The target is a polymerase nucleotidyl transferase domain-containing protein from an unclassified Syntrophus.

Target sequence: MKDLATSKDISSRDRDILIKLKEIVRVIIPTATVLLYGSVARGTQDEESDYDVLILTDAPLSTKEEDAVTDAVYDLELEQGIVVSTLFYTKNFWAAPLAQVLPFHQRVREDGVVI

Starting antibody Fv, numbered sequentially along each chain: VH: QVQLQESGAELVRPGASVKLSCKASGYTLSTLLQNWVKQRPGQGLEWIGNIIPPLGRINYNQKFKDKATLTVDKSSNTAYIQLSSPTSEDSAVYYCTRLRLFYIYWGQGTTLTVSA VL: DIQLTQSPALMSASPGEKVTMTCSASSSVDRLYWYQQKPRSSPKPWIYLASFLDSGVPARFSGSGSGTSYSLTISSMEAEDAATYYCQQQDKPPYTFGGGTKLELK

Every structure and outcome here is a computed prediction that no experiment has confirmed.

Q: How does the starting design respond to heavy L33K together with heavy L101V?

A: The modelled interaction gets weaker, so the starting design stays. Heavy L33 in CDR-H1 rests on target V27, and heavy L101 in CDR-H3 lies against target I24, D75, L76 and E79. The mutant has no reliable pose. A charge beside a nonpolar patch or a shorter side chain could each spoil the fit, but their effects cannot be separated.

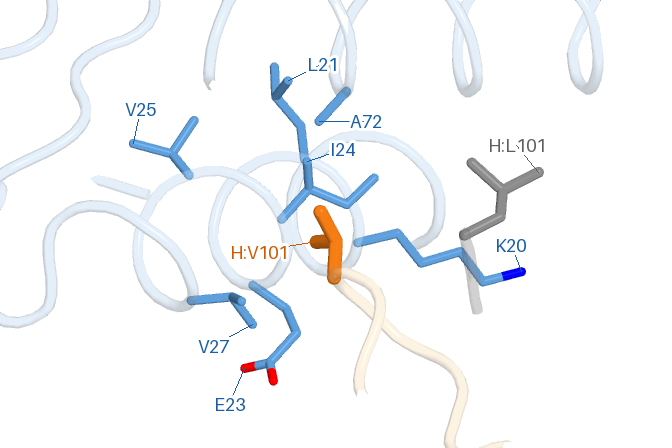
Heavy L101V is overlaid on the earlier pose near target I24, V27 and A72, with the old side chain gray, the new one orange and target residues blue. Throughout, dashed lines are the polar contacts of just the one model drawn; the text counts only contacts that most of the models share.

Q: What does heavy F102Y do in CDR-H3?

A: It gives a better predicted binder, which becomes the best design so far. The phenylalanine lies against target K20 and E79. Tyrosine keeps the K20 contact and hydrogen-bonds to E79, while heavy L32 loses touch with target V27, I28 and A72. A ring with a polar tip plausibly suits these charged neighbours, though the new bond may not be the whole explanation.

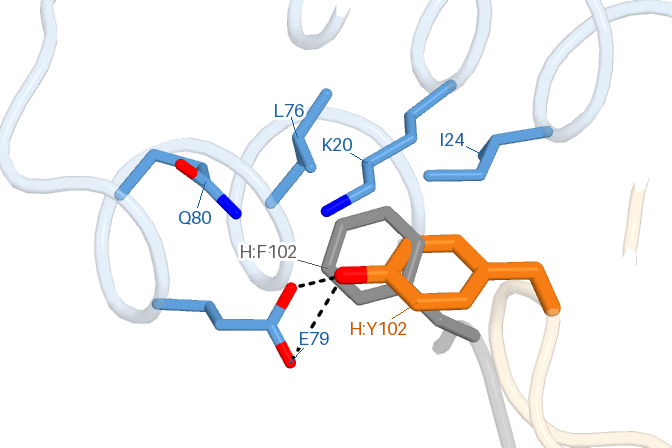
Heavy F102Y is shown with target K20, I24, L76, E79 and Q80.

Q: What follows from pairing heavy Y102V with heavy Y103K?

A: The modelled interface deteriorates, and both tyrosines stay. Each hydrogen-bonds to target E79, whereas the valine rests on target K20 and E23 and the lysine finds no lasting partner. Light D30 and F52 also lose contacts with target K22 and K20, respectively. Letting go of E79 is a likely cost, but neither mutation can be blamed alone.

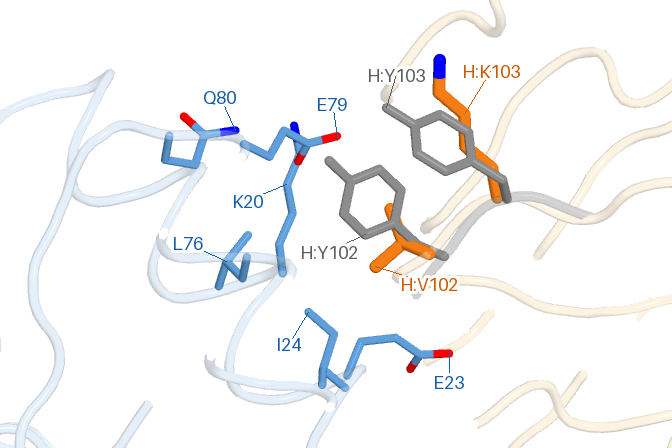
Heavy Y102V and Y103K appear with target K20, E23 and E79.

Q: How does light F52L in CDR-L2 fare?

A: It scores far below the best design so far and is dropped. The phenylalanine covers target D16, I19 and K20 along a helix, and with leucine the antibody has no dependable placement. This suggests that the surface needs a broad, flat ring and that hydrophobicity alone is insufficient.

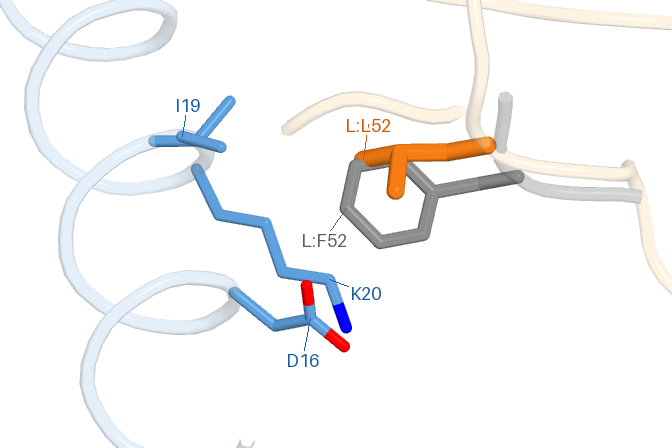
Light F52L is drawn beside target D16, I19 and K20.

Q: What is the effect of light L49I, in the same loop?

A: The modelled interaction is about unchanged, so leucine stays. Leucine lies against target E23, and isoleucine touches both E23 and I19. Elsewhere, light D30 gains a salt bridge to target R26. The site seems to accept either shape of medium-sized aliphatic side chain.

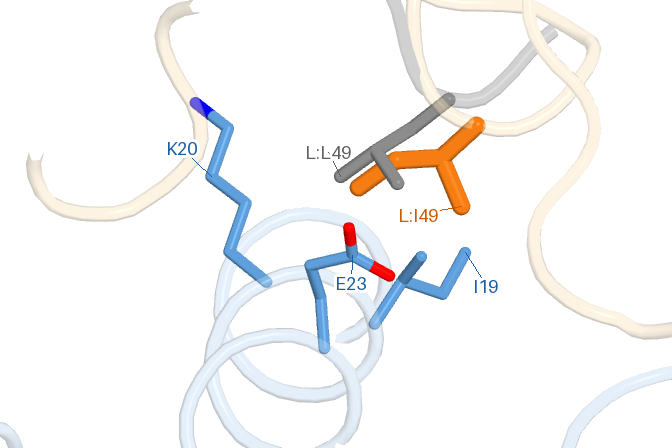
Light L49I is shown with target I19, K20 and E23.

Q: What happens with heavy L55D plus heavy L99F?

A: The design is a much poorer predicted binder and is set aside. Heavy L55 in CDR-H2 leans on target K64 and E65, and heavy L99 in CDR-H3 meets target V27. No trustworthy pose emerges for the mutant. Aspartate might repel E65, or phenylalanine might crowd V27, but the pair leaves the cause open.

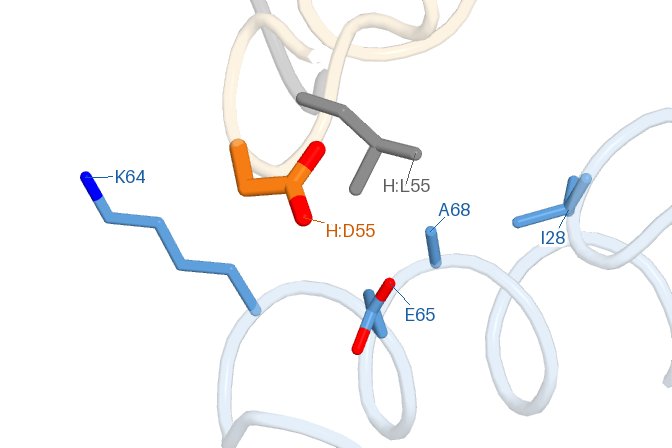
Heavy L55D appears with target I28, K64, E65 and A68.

Q: Where does heavy P54E in CDR-H2 leave the design?

A: The modelled interface improves, and the mutation is carried forward. Proline only grazes target K64 and A68, and glutamate only grazes K64, so local contacts do not explain the gain. Heavy S30 acquires a hydrogen bond to target D75, and light D30 a salt bridge to target R26, so the effect may be indirect.

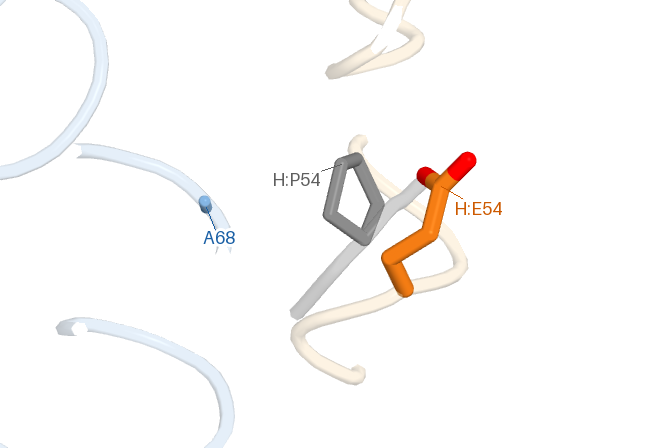
Heavy P54E is drawn next to target A68.

Q: What does heavy S30T do in CDR-H1?

A: It scores about level with the best design so far and is not adopted. Serine touches target D71 and hydrogen-bonds to D75, while threonine simply rests against D75. That hydrogen bond appears to contribute little.

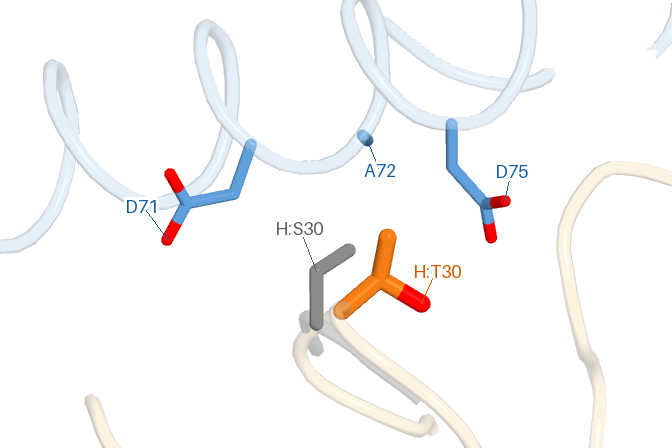
Heavy S30T is shown with target D71, A72 and D75.

Q: How do heavy R57T and light D30H perform together?

A: The modelled interface holds steady, and neither is kept. Heavy R57 in CDR-H2 hydrogen-bonds to the backbone of target I28 and pairs with E65, while light D30 in CDR-L1 forms salt bridges with target K22 and R26. Neither replacement holds a contact. However, heavy L32 now meets target V27 and I28, and heavy E54 meets A68. That packing may compensate, or the salt bridges may be worth little.

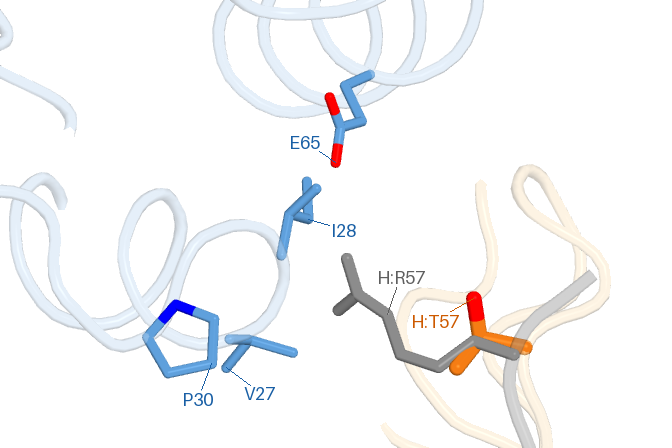
Heavy R57T appears with target V27, I28, P30 and E65.

Q: What comes of light Y33F combined with light L49F?

A: The modelled interaction gets much weaker, and both mutations are discarded. Light Y33 in CDR-L1 hydrogen-bonds to target E23, but phenylalanine there makes no stable contact. Light F49 still lies against E23, as leucine does. The antibody shifts, and heavy Y103 loses its hold on target E79. The added bulk, the missing hydroxyl or both could be responsible.

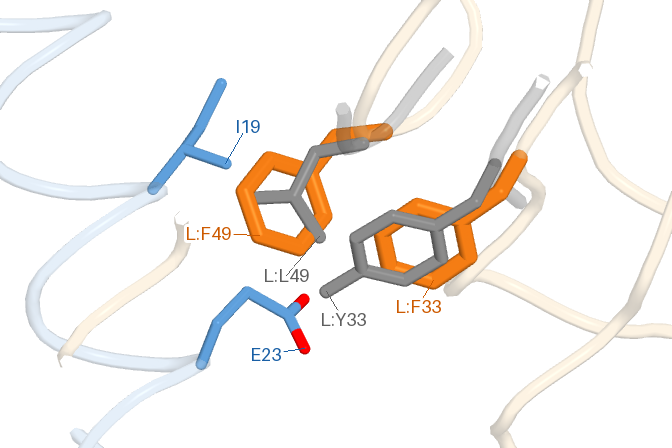
Light L49F and Y33F are drawn with target I19 and E23.

Q: What is the result of heavy S30A?

A: Predicted binding stays much the same, so serine remains. Alanine gives up the contacts with target D71 and D75, while heavy R100 gains a salt bridge to D75. Together with the threonine result, this suggests that heavy position 30 does not need its hydrogen bond.

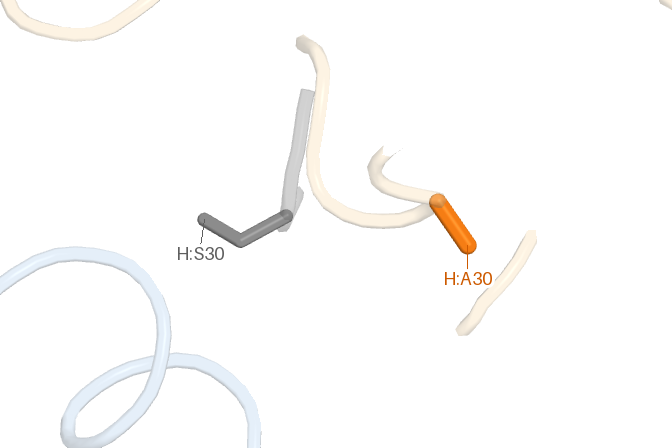
Heavy S30A is shown with the old binder overlaid on the new pose and no target residue near enough to draw.

Q: How does heavy Y102S compare with the best design so far?

A: It scores below it and is dropped. Tyrosine here lies against target K20 and hydrogen-bonds to K20 and E79, whereas serine merely brushes K20 and E23. Heavy Y103 stops packing against E79, heavy S30 loses its bond to target D75, and heavy E54 comes near the like-charged target D71. Light Y48 gains contact with K20, but a hydroxyl without the ring's size and reach seems inadequate.

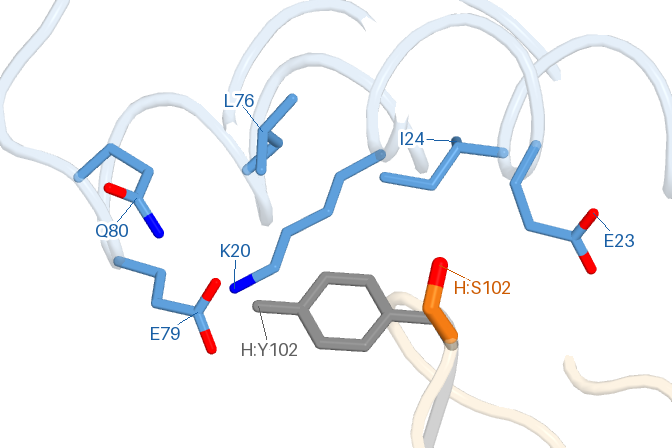
Heavy Y102S appears with target K20, E23 and E79.

Q: What does light Y33W change?

A: The modelled interaction is essentially as strong as before, and tyrosine stays. The hydrogen bond to target E23 gives way to a glancing contact, and light R31 stops packing against E23. That bond therefore looks dispensable, at least with tryptophan in its place.

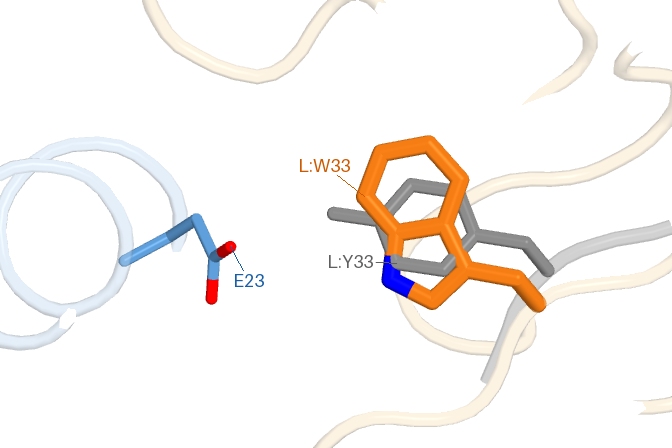
Light Y33W is drawn beside target E23.

Q: How does heavy T31I in CDR-H1 turn out?

A: It is neither a better nor a poorer predicted binder, and it is not kept. Threonine skims target A68, while isoleucine settles against I28 and A68. The nonpolar side chain matches these neighbours, yet the extra contact brings no clear benefit.

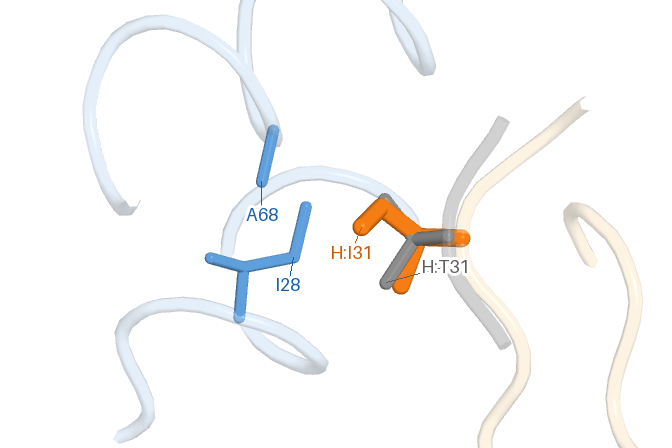
Heavy T31I is shown with target I28 and A68.

Q: What happens with heavy Y102D?

A: The modelled interface deteriorates sharply, so tyrosine is retained. Its contacts with target K20 and E79 give way to a complex with no reliable pose. Aspartate probably does more harm than serine because it both removes the ring and brings negative charge near target E23 and E79.

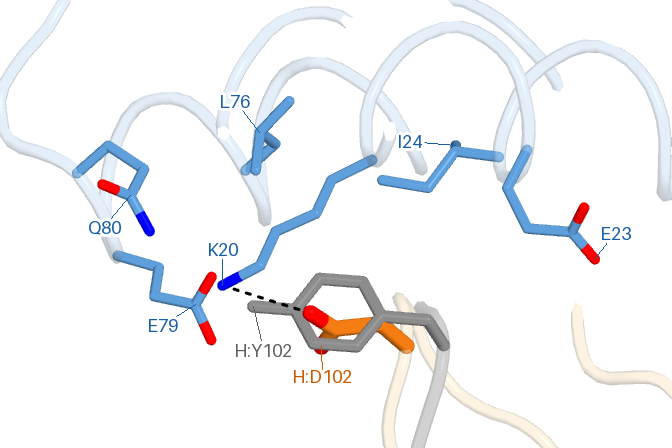
Heavy Y102D appears with target K20, E23 and E79.

Q: What is the joint effect of heavy L29D and light D91N?

A: The modelled interaction gets stronger, making this the best design so far. Neither original residue holds a steady contact at this stage. Heavy D29 in CDR-H1 sits near the like-charged target D75, which is normally unfavourable, and light N91 in CDR-L3 just brushes target R26. Heavy Y102 gains a hydrogen bond to target Q80. These contacts do not readily explain the gain, and neither mutation can take sole credit.

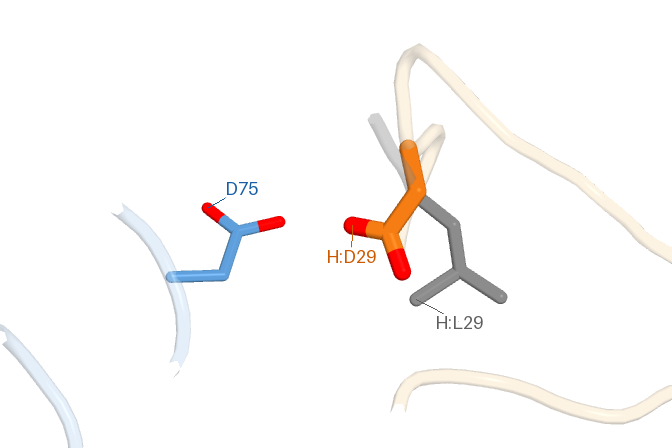
Heavy L29D is drawn next to target D75.

Q: What does heavy L99K do in CDR-H3?

A: It scores above the best design so far and replaces it. Leucine touches target V27, and lysine keeps that contact while also lying against E23 and forming a salt bridge with it. Its hydrocarbon stem and charged tip probably suit this boundary between nonpolar and acidic surface. Heavy L101 gains contact with target A72, and heavy Y102 gains E23 but loses its Q80 bond. Light R31 also comes near the like-charged target R26.

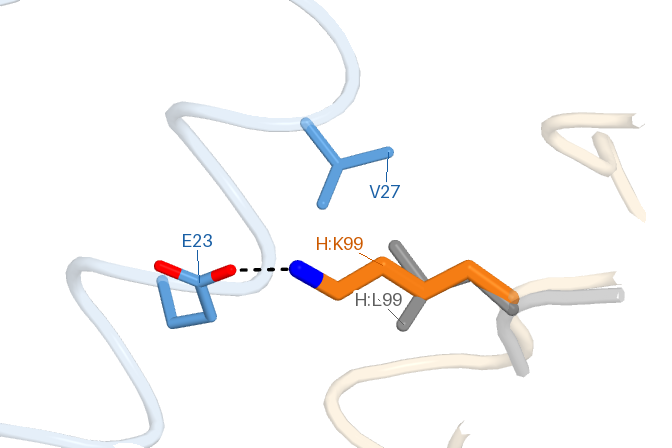
Heavy L99K is shown with target E23 and V27.

Q: How does heavy Y102F fare in this background?

A: The modelled interaction shows no clear change, and tyrosine stays. Phenylalanine still rests on target K20 but loses the E23 contact and the hydrogen bond to E79, while heavy T31 leaves target I28. Given the earlier gain from tyrosine, the hydroxyl's value seems to depend on context, with the ring the more consistent requirement.

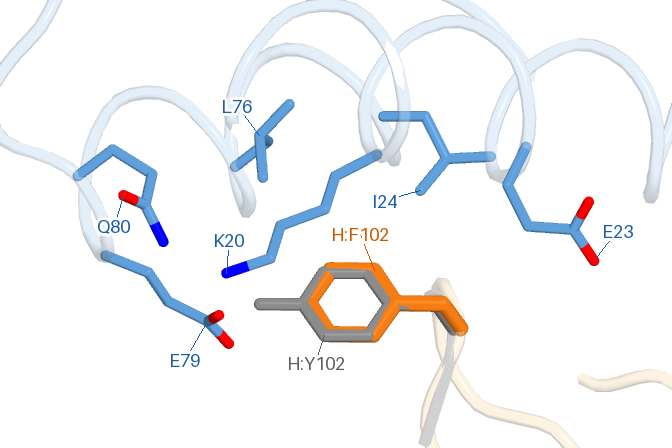
Heavy Y102F appears with target K20, E23 and E79.

The best design overall carries heavy L29D, P54E, L99K and F102Y, plus light D91N. It is a far better predicted binder than the start, with a confidently modelled interface.

Final sequence: VH: QVQLQESGAELVRPGASVKLSCKASGYTDSTLLQNWVKQRPGQGLEWIGNIIPELGRINYNQKFKDKATLTVDKSSNTAYIQLSSPTSEDSAVYYCTRKRLYYIYWGQGTTLTVSA VL: DIQLTQSPALMSASPGEKVTMTCSASSSVDRLYWYQQKPRSSPKPWIYLASFLDSGVPARFSGSGSGTSYSLTISSMEAEDAATYYCQQQNKPPYTFGGGTKLELK

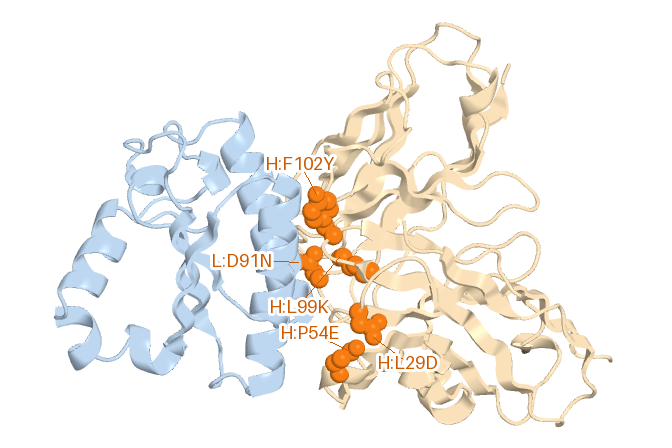
The whole final complex is shown with the target pale blue, the binder pale orange and side chains that differ from the start as orange spheres.

The predictions favour an antibody that covers the target helix running from D16 to I28 and reaches across to the helical surface from K64 to E79. They favour aromatic rings at light 52, over target D16, I19 and K20, and at heavy 102, against K20. At heavy 99 they prefer lysine, which spans target V27 and E23. Light 49 takes leucine or isoleucine, and light 33 takes tyrosine or tryptophan.

Heavy L33, L55 and L101 supply further packing, and heavy Y103 hydrogen-bonds to target E79. Replacing them goes with poorer predictions, though each is changed only as part of a pair. Heavy E54 and the pairing of heavy D29 with light N91 are favoured without a clear structural reason. Heavy 30 and 31 are tolerant, and the salt bridges of heavy R57 and light D30 can be given up together at no evident cost.

The predictions argue against leucine at light 52, phenylalanine at light 33 and 49 together, and small side chains at heavy 102, especially an acidic one near target E23 and E79.